# Editing an antibody Fv against a helix-turn-helix regulator

This site on a helix-turn-helix transcriptional regulator from Synechococcales combines different kinds of chemistry. A helix presents positive and negative side chains close together, while a nearby stretch mixes hydrophobic side chains with hydroxyls and exposed backbone. A binder has to cover the nonpolar surface while compensating polar groups for the water they lose.

Target: MPSLLPSLVTSPTELVSTAERVSPAEQRVLEHLRQGLSNKAIAAVLVLSHRTVESHVSSLLAKTGCGNRSQLLLWALGER

Starting Fv: VH: QVQLQESGAEVMKPGASVKISCKATGYTSTNYFMEWMKQRPGGGLEYIGEIFLSNGKTYYNEKFKGKATFTADTSSNTAYMQLSSLTSEDSAVYYCARRFDGNYYWGQGTTLTVSS VL: DIELTQSPATLSVTPGDSVSLSCRASQSIGDDLHWYQQKSHEPPRLLIKYASERLSGIPSRFSGSGSGTDFTLSINSVETEDFGMYFCGQNLGDESTFGGGTKLEIK

Folding the sequences together gives this model.
Amino acid sequence: MPSLLPSLVTSPTELVSTAERVSPAEQRVLEHLRQGLSNKAIAAVLVLSHRTVESHVSSLLAKTGCGNRSQLLLWALGER
Amino acid sequence: QVQLQESGAEVMKPGASVKISCKATGYTSTNYFMEWMKQRPGGGLEYIGEIFLSNGKTYYNEKFKGKATFTADTSSNTAYMQLSSLTSEDSAVYYCARRFDGNYYWGQGTTLTVSS
Amino acid sequence: DIELTQSPATLSVTPGDSVSLSCRASQSIGDDLHWYQQKSHEPPRLLIKYASERLSGIPSRFSGSGSGTDFTLSINSVETEDFGMYFCGQNLGDESTFGGGTKLEIK
Repeated sequence: MPSLLPSLVTSPTELVSTAERVSPAEQRVLEHLRQGLSNKAIAAVLVLSHRTVESHVSSLLAKTGCGNRSQLLLWALGER
Repeated sequence: QVQLQESGAEVMKPGASVKISCKATGYTSTNYFMEWMKQRPGGGLEYIGEIFLSNGKTYYNEKFKGKATFTADTSSNTAYMQLSSLTSEDSAVYYCARRFDGNYYWGQGTTLTVSS
Repeated sequence: DIELTQSPATLSVTPGDSVSLSCRASQSIGDDLHWYQQKSHEPPRLLIKYASERLSGIPSRFSGSGSGTDFTLSINSVETEDFGMYFCGQNLGDESTFGGGTKLEIK
């Protein structure tokens, strides 16, 4: 599994080197994900179905090049 | 329980700016989006945009870019919306709203009247 | 941009009647359709989330159904407190959007 460390991109709005920009809907999920919420908790907080949150996480994985949710969390925390 | 308290009604002249506040109580975390909505008399709800209080990240509906500006004060758990270059089209009730724990919480609304 | 179209614009009924309000989405949104009630001079109140899940405290005469693009809010035996505006809304897209509303008024 590739590591987030070799591709330390810290500014999603200026330096998206690998993928499309994170959409506003995905950004809402990302902000809560970086707070440590589960997909179920995110769905409750955002009043979205669990399926919709899962779809947004899948899209975020594709856009950021992360291989799993744990890598996405690390990516999000480094993005500060 | 989460409660949102907006600032009071405003009567403004065209060309002026106004700043509406929304204070959240009953929940101490600032890790949430405060949303802003516009409702004209007899009309439906329009989403203006949102701000994530703890880090100040914003999203604006394209229709309101240049019109609305969001800020937040994390120490008081308060969000602000500034509306600039007011016209009669800005006369409406403005709501702050927040999704939390499977529910949607709304402020009481701030009535803005822009009269020439 | 996900458009929600509500119909009819107005329903005039007598207390005790049963009614159905329609909301159609411009694209499939699964079950991410929510229903709100708004009375005069009040903020909206969430009634039903995810097309069919009633919030705690909402009377059982309210029910929601549908998925994809076609959604219905049903009120079985309308009571006088039910008159007001009803909106559908969605949070799935980049921007929350709302239908134009259905006014439920006394005949």

All structures and binding effects described here are computed predictions, not measurements. Numbering is sequential along each chain and follows no antibody scheme.

## Trial 1: K to N at heavy-chain position 57

Compared with the starting design, this edit is predicted to roughly preserve affinity. In CDR-H2, heavy-chain K57 forms a salt bridge with target E31 but lies near the positive target R34. N hydrogen-bonds to E31 instead, so the lost attraction and relieved repulsion may cancel. The starting design remains the current lead.

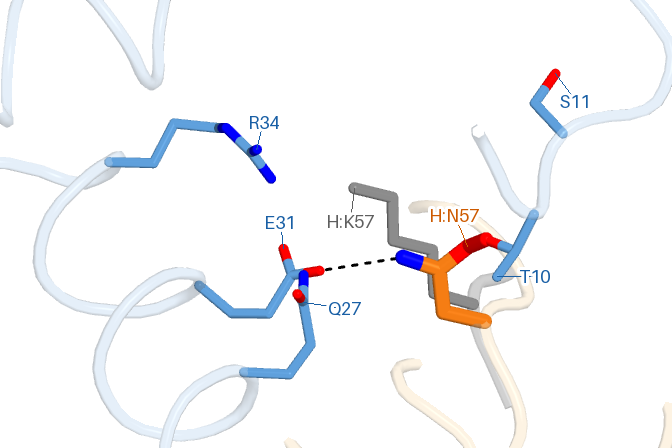
Heavy-chain K57 (gray) changed to N (orange), with target Q27, E31 and R34 in blue. Only one of the repeated predictions is pictured each time, with dashes for its possible hydrogen bonds; the description keeps to bonds found in a majority of the models.

## Trial 2: F to Y at heavy-chain position 33

This change in CDR-H1 decreases the binder's predicted affinity. Heavy-chain F33 rests against target R28, E31 and H32. The variant cannot be placed reliably, so its contacts are unknown, but an added hydroxyl may lack room or a partner here. F stays.

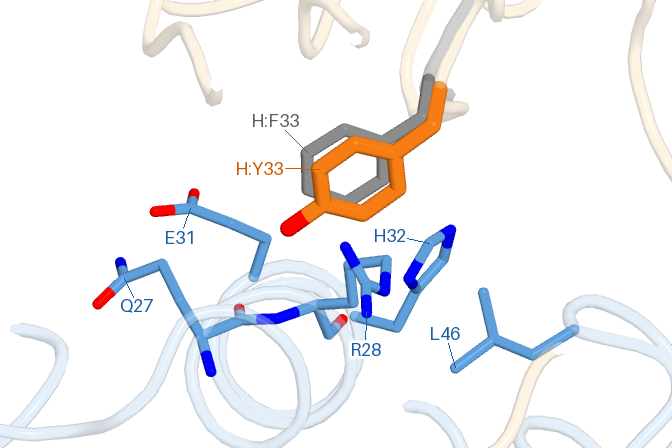
F to Y at heavy-chain position 33, overlaid on the earlier pose with target R28, E31 and H32.

## Trial 3: F to Y at heavy-chain position 52

The computed affinity with Y about equals that of the current lead. The CDR-H2 ring still lies against target E31, and its new hydroxyl hydrogen-bonds to target Q35. That bond may only repay the cost of displacing water. The edit is not kept.

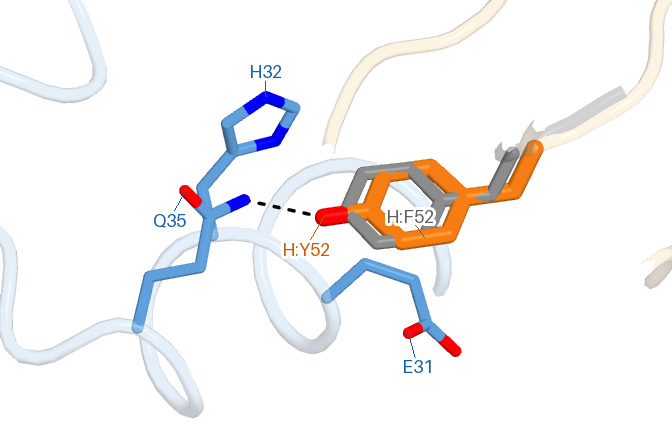
F to Y at heavy-chain position 52, with target E31, H32 and Q35.

## Trial 4: E to Q at heavy-chain position 50

According to the prediction, this edit makes the binder worse at holding the target. Heavy-chain E50, in CDR-H2, lies against target R28 and forms a salt bridge with it. No dependable structure emerges for Q, but it has nearly the same shape, which suggests that the charge matters. E stays.

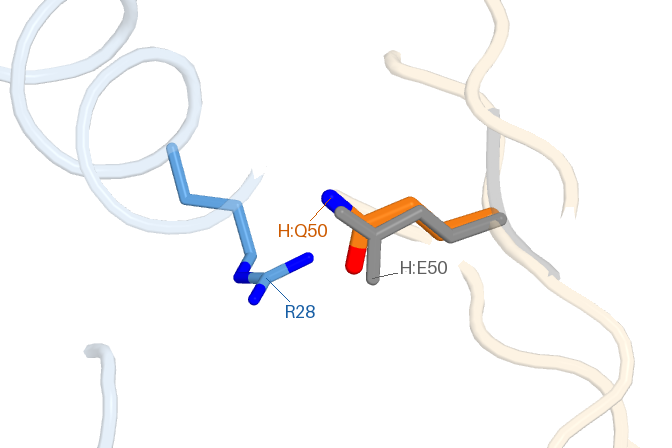
E to Q at heavy-chain position 50, overlaid on the earlier pose with target R28.

## Trial 5: Y to E at heavy-chain position 59

Once E is introduced, the Fv is expected to become a much weaker binder. Heavy-chain Y59, in CDR-H2, covers target P24, and aromatic rings pair well with proline. The variant's placement is uncertain, but a carboxylate is probably a poor substitute for that flat surface. Y stays.

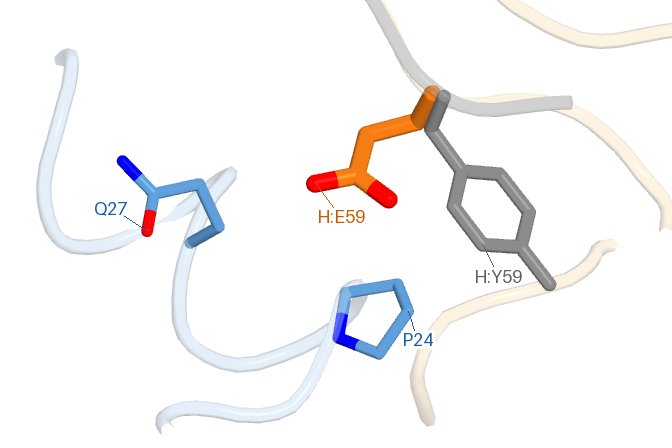
Y to E at heavy-chain position 59, overlaid on the earlier pose with target P24 and Q27.

## Trial 6: D to E at light-chain position 94

As a result of this edit, predicted affinity falls sharply. In CDR-L3, light-chain D94 sits against target P24, and its backbone hydrogen-bonds to target R28. The new contacts are unresolved. Since E keeps the charge, its extra length is the likely problem, and D stays.

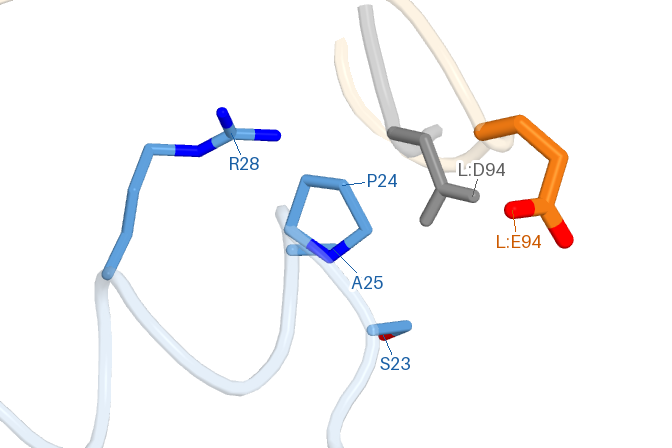
D to E at light-chain position 94, overlaid on the earlier pose with target P24, A25 and R28.

## Trial 7: N to D at light-chain position 91

Compared with the current lead, this edit is predicted to reduce affinity greatly. Light-chain N91, in CDR-L3, hydrogen-bonds to the backbone of target V47. The variant has no trustworthy bound structure. D lacks the amide's hydrogen-bond donor and may put a negative charge beside backbone carbonyls. N stays.

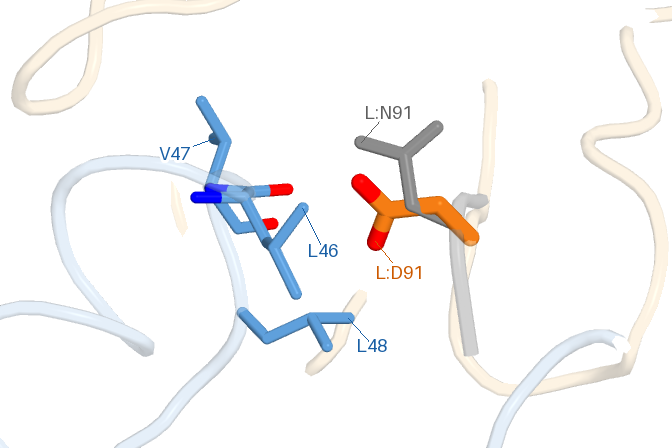
N to D at light-chain position 91, overlaid on the earlier pose with target L46, V47 and L48.

## Trial 8: D to V at light-chain position 94

The modelled affinity conferred by V trails that of the current lead. A nonpolar residue might seem to suit target P24, which light-chain D94 touches, yet the variant finds no convincing fit. Its branched shape may disturb the loop backbone that bonds to target R28. The edit is dropped.

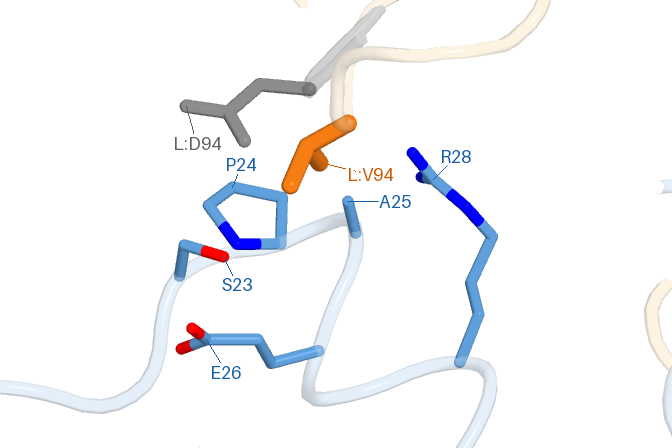
D to V at light-chain position 94, overlaid on the earlier pose with target P24, A25 and R28.

## Trial 9: F to D at heavy-chain position 100

According to the prediction, this edit makes the binder far better at holding the target. In CDR-H3, heavy-chain F100 only grazes target V45, whereas D100 forms a backbone-to-backbone hydrogen bond with it. Heavy-chain Y47, in the framework, also gains a hydrogen bond to target R28.

Neither bond uses the new carboxylate. The benefit may therefore be indirect, with removal of a bulky, little-used ring letting the interface settle. This variant becomes the current lead.

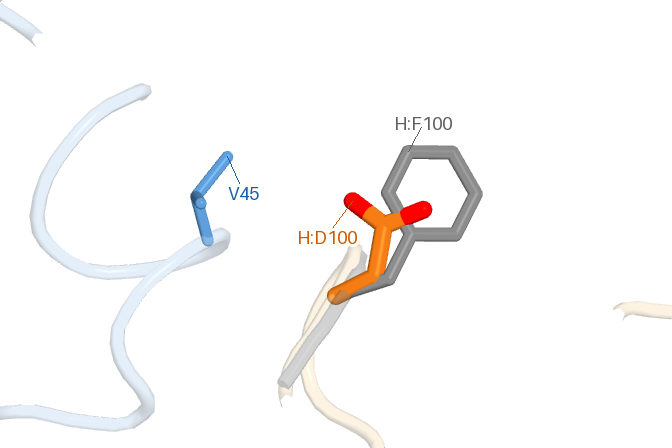
F to D at heavy-chain position 100, with target V45.

## Trial 10: D to E at light-chain position 94

Once E is introduced into the current lead, predicted binding becomes much weaker. Light-chain D94 now hydrogen-bonds to the backbone of target A25, besides contacting target P24 and R28. E again cannot be positioned with confidence, consistent with a spot fitted to the shorter acid. D stays.

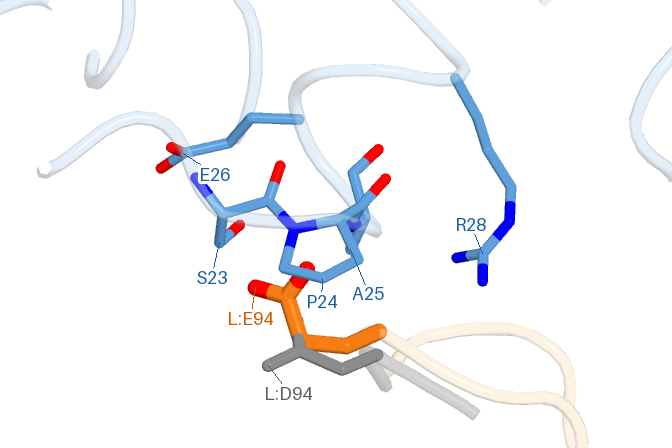
D to E at light-chain position 94, overlaid on the earlier pose with target P24, A25, E26 and R28.

## Trial 11: K to N at heavy-chain position 57

With this edit, computed affinity holds about level. As before, a hydrogen bond replaces the salt bridge to target E31, and the like-charge pairing with target R34 disappears. The exchange appears neutral in this background too, and K stays.

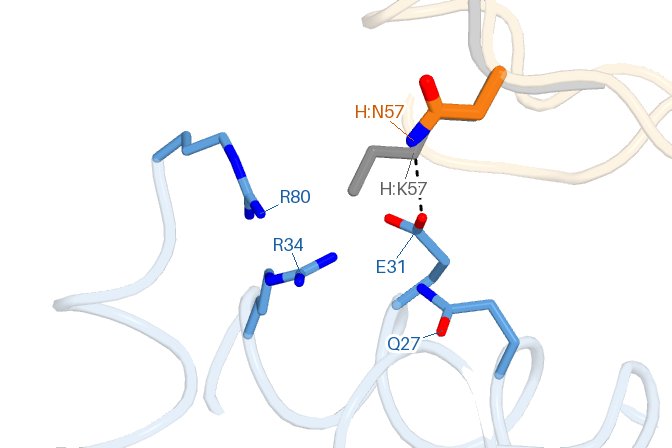
K to N at heavy-chain position 57, with target Q27, E31, R34 and R80.

## Trial 12: D to N at light-chain position 32

Relative to the current lead, this edit is predicted to reduce affinity. Light-chain D32, in CDR-L1, nestles against target S49 and hydrogen-bonds to its backbone, its side chain and target T52. N keeps the backbone and T52 bonds but loses the other S49 contacts.

Elsewhere, light-chain N91 gains bonds to the backbone of target L46 and V47, while heavy-chain F33 loses its packing with target H32. A carboxylate is probably the better acceptor for these hydroxyls, and D stays.

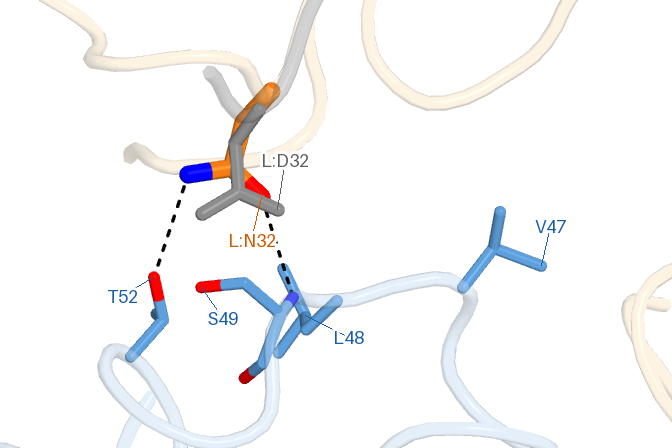
D to N at light-chain position 32, with target L48, S49 and T52.

## Trial 13: K to S at heavy-chain position 57

This change does not appreciably alter the binder's predicted affinity. S hardly reaches target E31, giving up the salt bridge along with the repulsion from target R34. Since K, N and S fare alike, this position seems to contribute little overall. The edit is not kept.

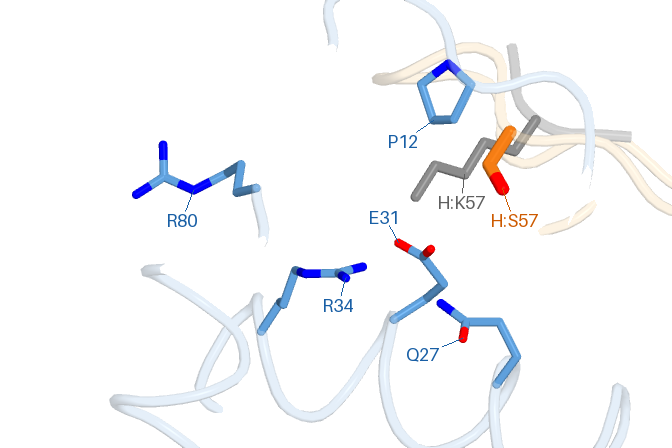
K to S at heavy-chain position 57, with target Q27, E31 and R34.

## Trial 14: D to R at light-chain position 94

The affinity expected with R falls far short of the current lead's. The fit of light-chain D94 against target P24, A25 and R28 gives way to an uncertain arrangement. Repulsion from R28 may contribute, but acidic and nonpolar replacements also lose, pointing to a need for D's particular size and polarity. D stays.

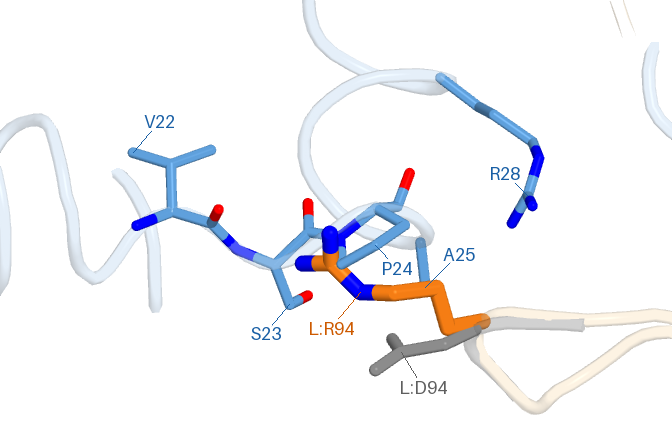
D to R at light-chain position 94, overlaid on the earlier pose with target P24, A25 and R28.

## Trial 15: N to D at heavy-chain position 103

In the prediction, this edit leaves the binder much worse at holding the target. Heavy-chain N103, in CDR-H3, merely brushes target V47, and the variant has no reliable placement, so the contacts do not explain the loss. A charge may be costly near this nonpolar residue, or may reshape the loop. N stays.

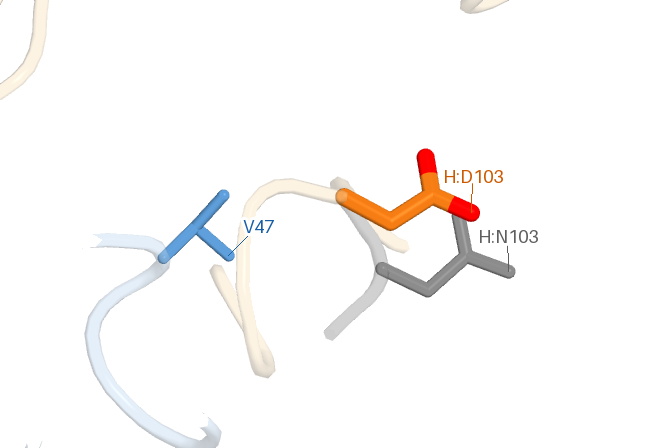
N to D at heavy-chain position 103, overlaid on the earlier pose with target V47.

## Trial 16: L to Q at light-chain position 92

Once Q is introduced, the Fv is predicted to become a tighter binder. Light-chain L92, in CDR-L3, leans on target T52. Q keeps that packing and adds a hydrogen bond, plausibly suiting a residue that carries both a methyl and a hydroxyl. The edit joins heavy-chain D100 in the current lead.

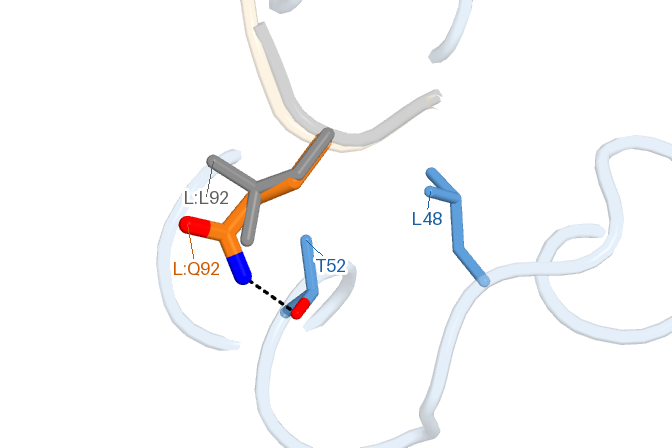
L to Q at light-chain position 92, with target L48 and T52.

## Trial 17: Y to L at light-chain position 50

As a result of this edit, modelled affinity increases. In CDR-L2, light-chain Y50 contacts target V47 and L48 and hydrogen-bonds to the L48 backbone. L retains only the packing against L48. Light-chain D32 also loses its packing with target S49, and light-chain Q92 loses its bond to target T52.

These losses do not explain the gain, though a smaller aliphatic side chain may fit target L48 more comfortably. The edit is carried forward.

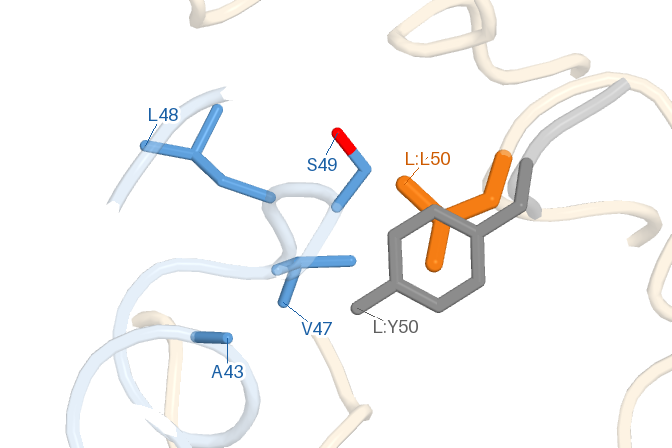
Y to L at light-chain position 50, with target V47, L48 and S49.

## The resulting design

The best design combines F to D at heavy-chain position 100, L to Q at light-chain position 92 and Y to L at light-chain position 50. It is predicted to bind far better than the start, and its interface is modelled with confidence.

Final Fv: VH: QVQLQESGAEVMKPGASVKISCKATGYTSTNYFMEWMKQRPGGGLEYIGEIFLSNGKTYYNEKFKGKATFTADTSSNTAYMQLSSLTSEDSAVYYCARRDDGNYYWGQGTTLTVSS VL: DIELTQSPATLSVTPGDSVSLSCRASQSIGDDLHWYQQKSHEPPRLLIKLASERLSGIPSRFSGSGSGTDFTLSINSVETEDFGMYFCGQNQGDESTFGGGTKLEIK

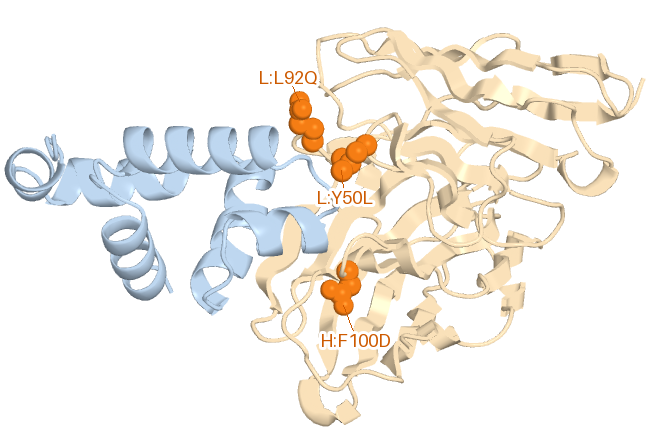
The whole final complex, with the target pale blue, the binder pale orange and the side chains that differ from the start as orange spheres.

## What this target wants from a binder

Along the target helix bearing P24, R28 and E31, the predictions favor an acid at heavy-chain position 50 to pair with R28, flanked by the rings of heavy-chain F33 and Y59. They also favor the short acid light-chain D94 over every replacement tried. Heavy-chain position 57 accepts K, N or S, and heavy-chain position 52 accepts F or Y.

Along target A44 to T52, much of the modelled recognition involves the target's backbone, which bonds to heavy-chain R99, D100 and G102 and light-chain D32 and H34. The largest predicted gain comes from a small polar residue, D, replacing the ring at heavy-chain position 100. On the light chain, the predictions favor aliphatic L50 against target L48, acidic D32 at target S49 and T52, and polar Q92, although its hydrogen bond does not persist in the final design.

The predictions argue against neutralizing heavy-chain E50 or light-chain D32, adding a hydroxyl to heavy-chain F33, or placing acids at heavy-chain positions 59 and 103 or light-chain position 91. Negative charge appears useful only at particular spots, and an extra hydrogen bond does not by itself ensure tighter predicted binding.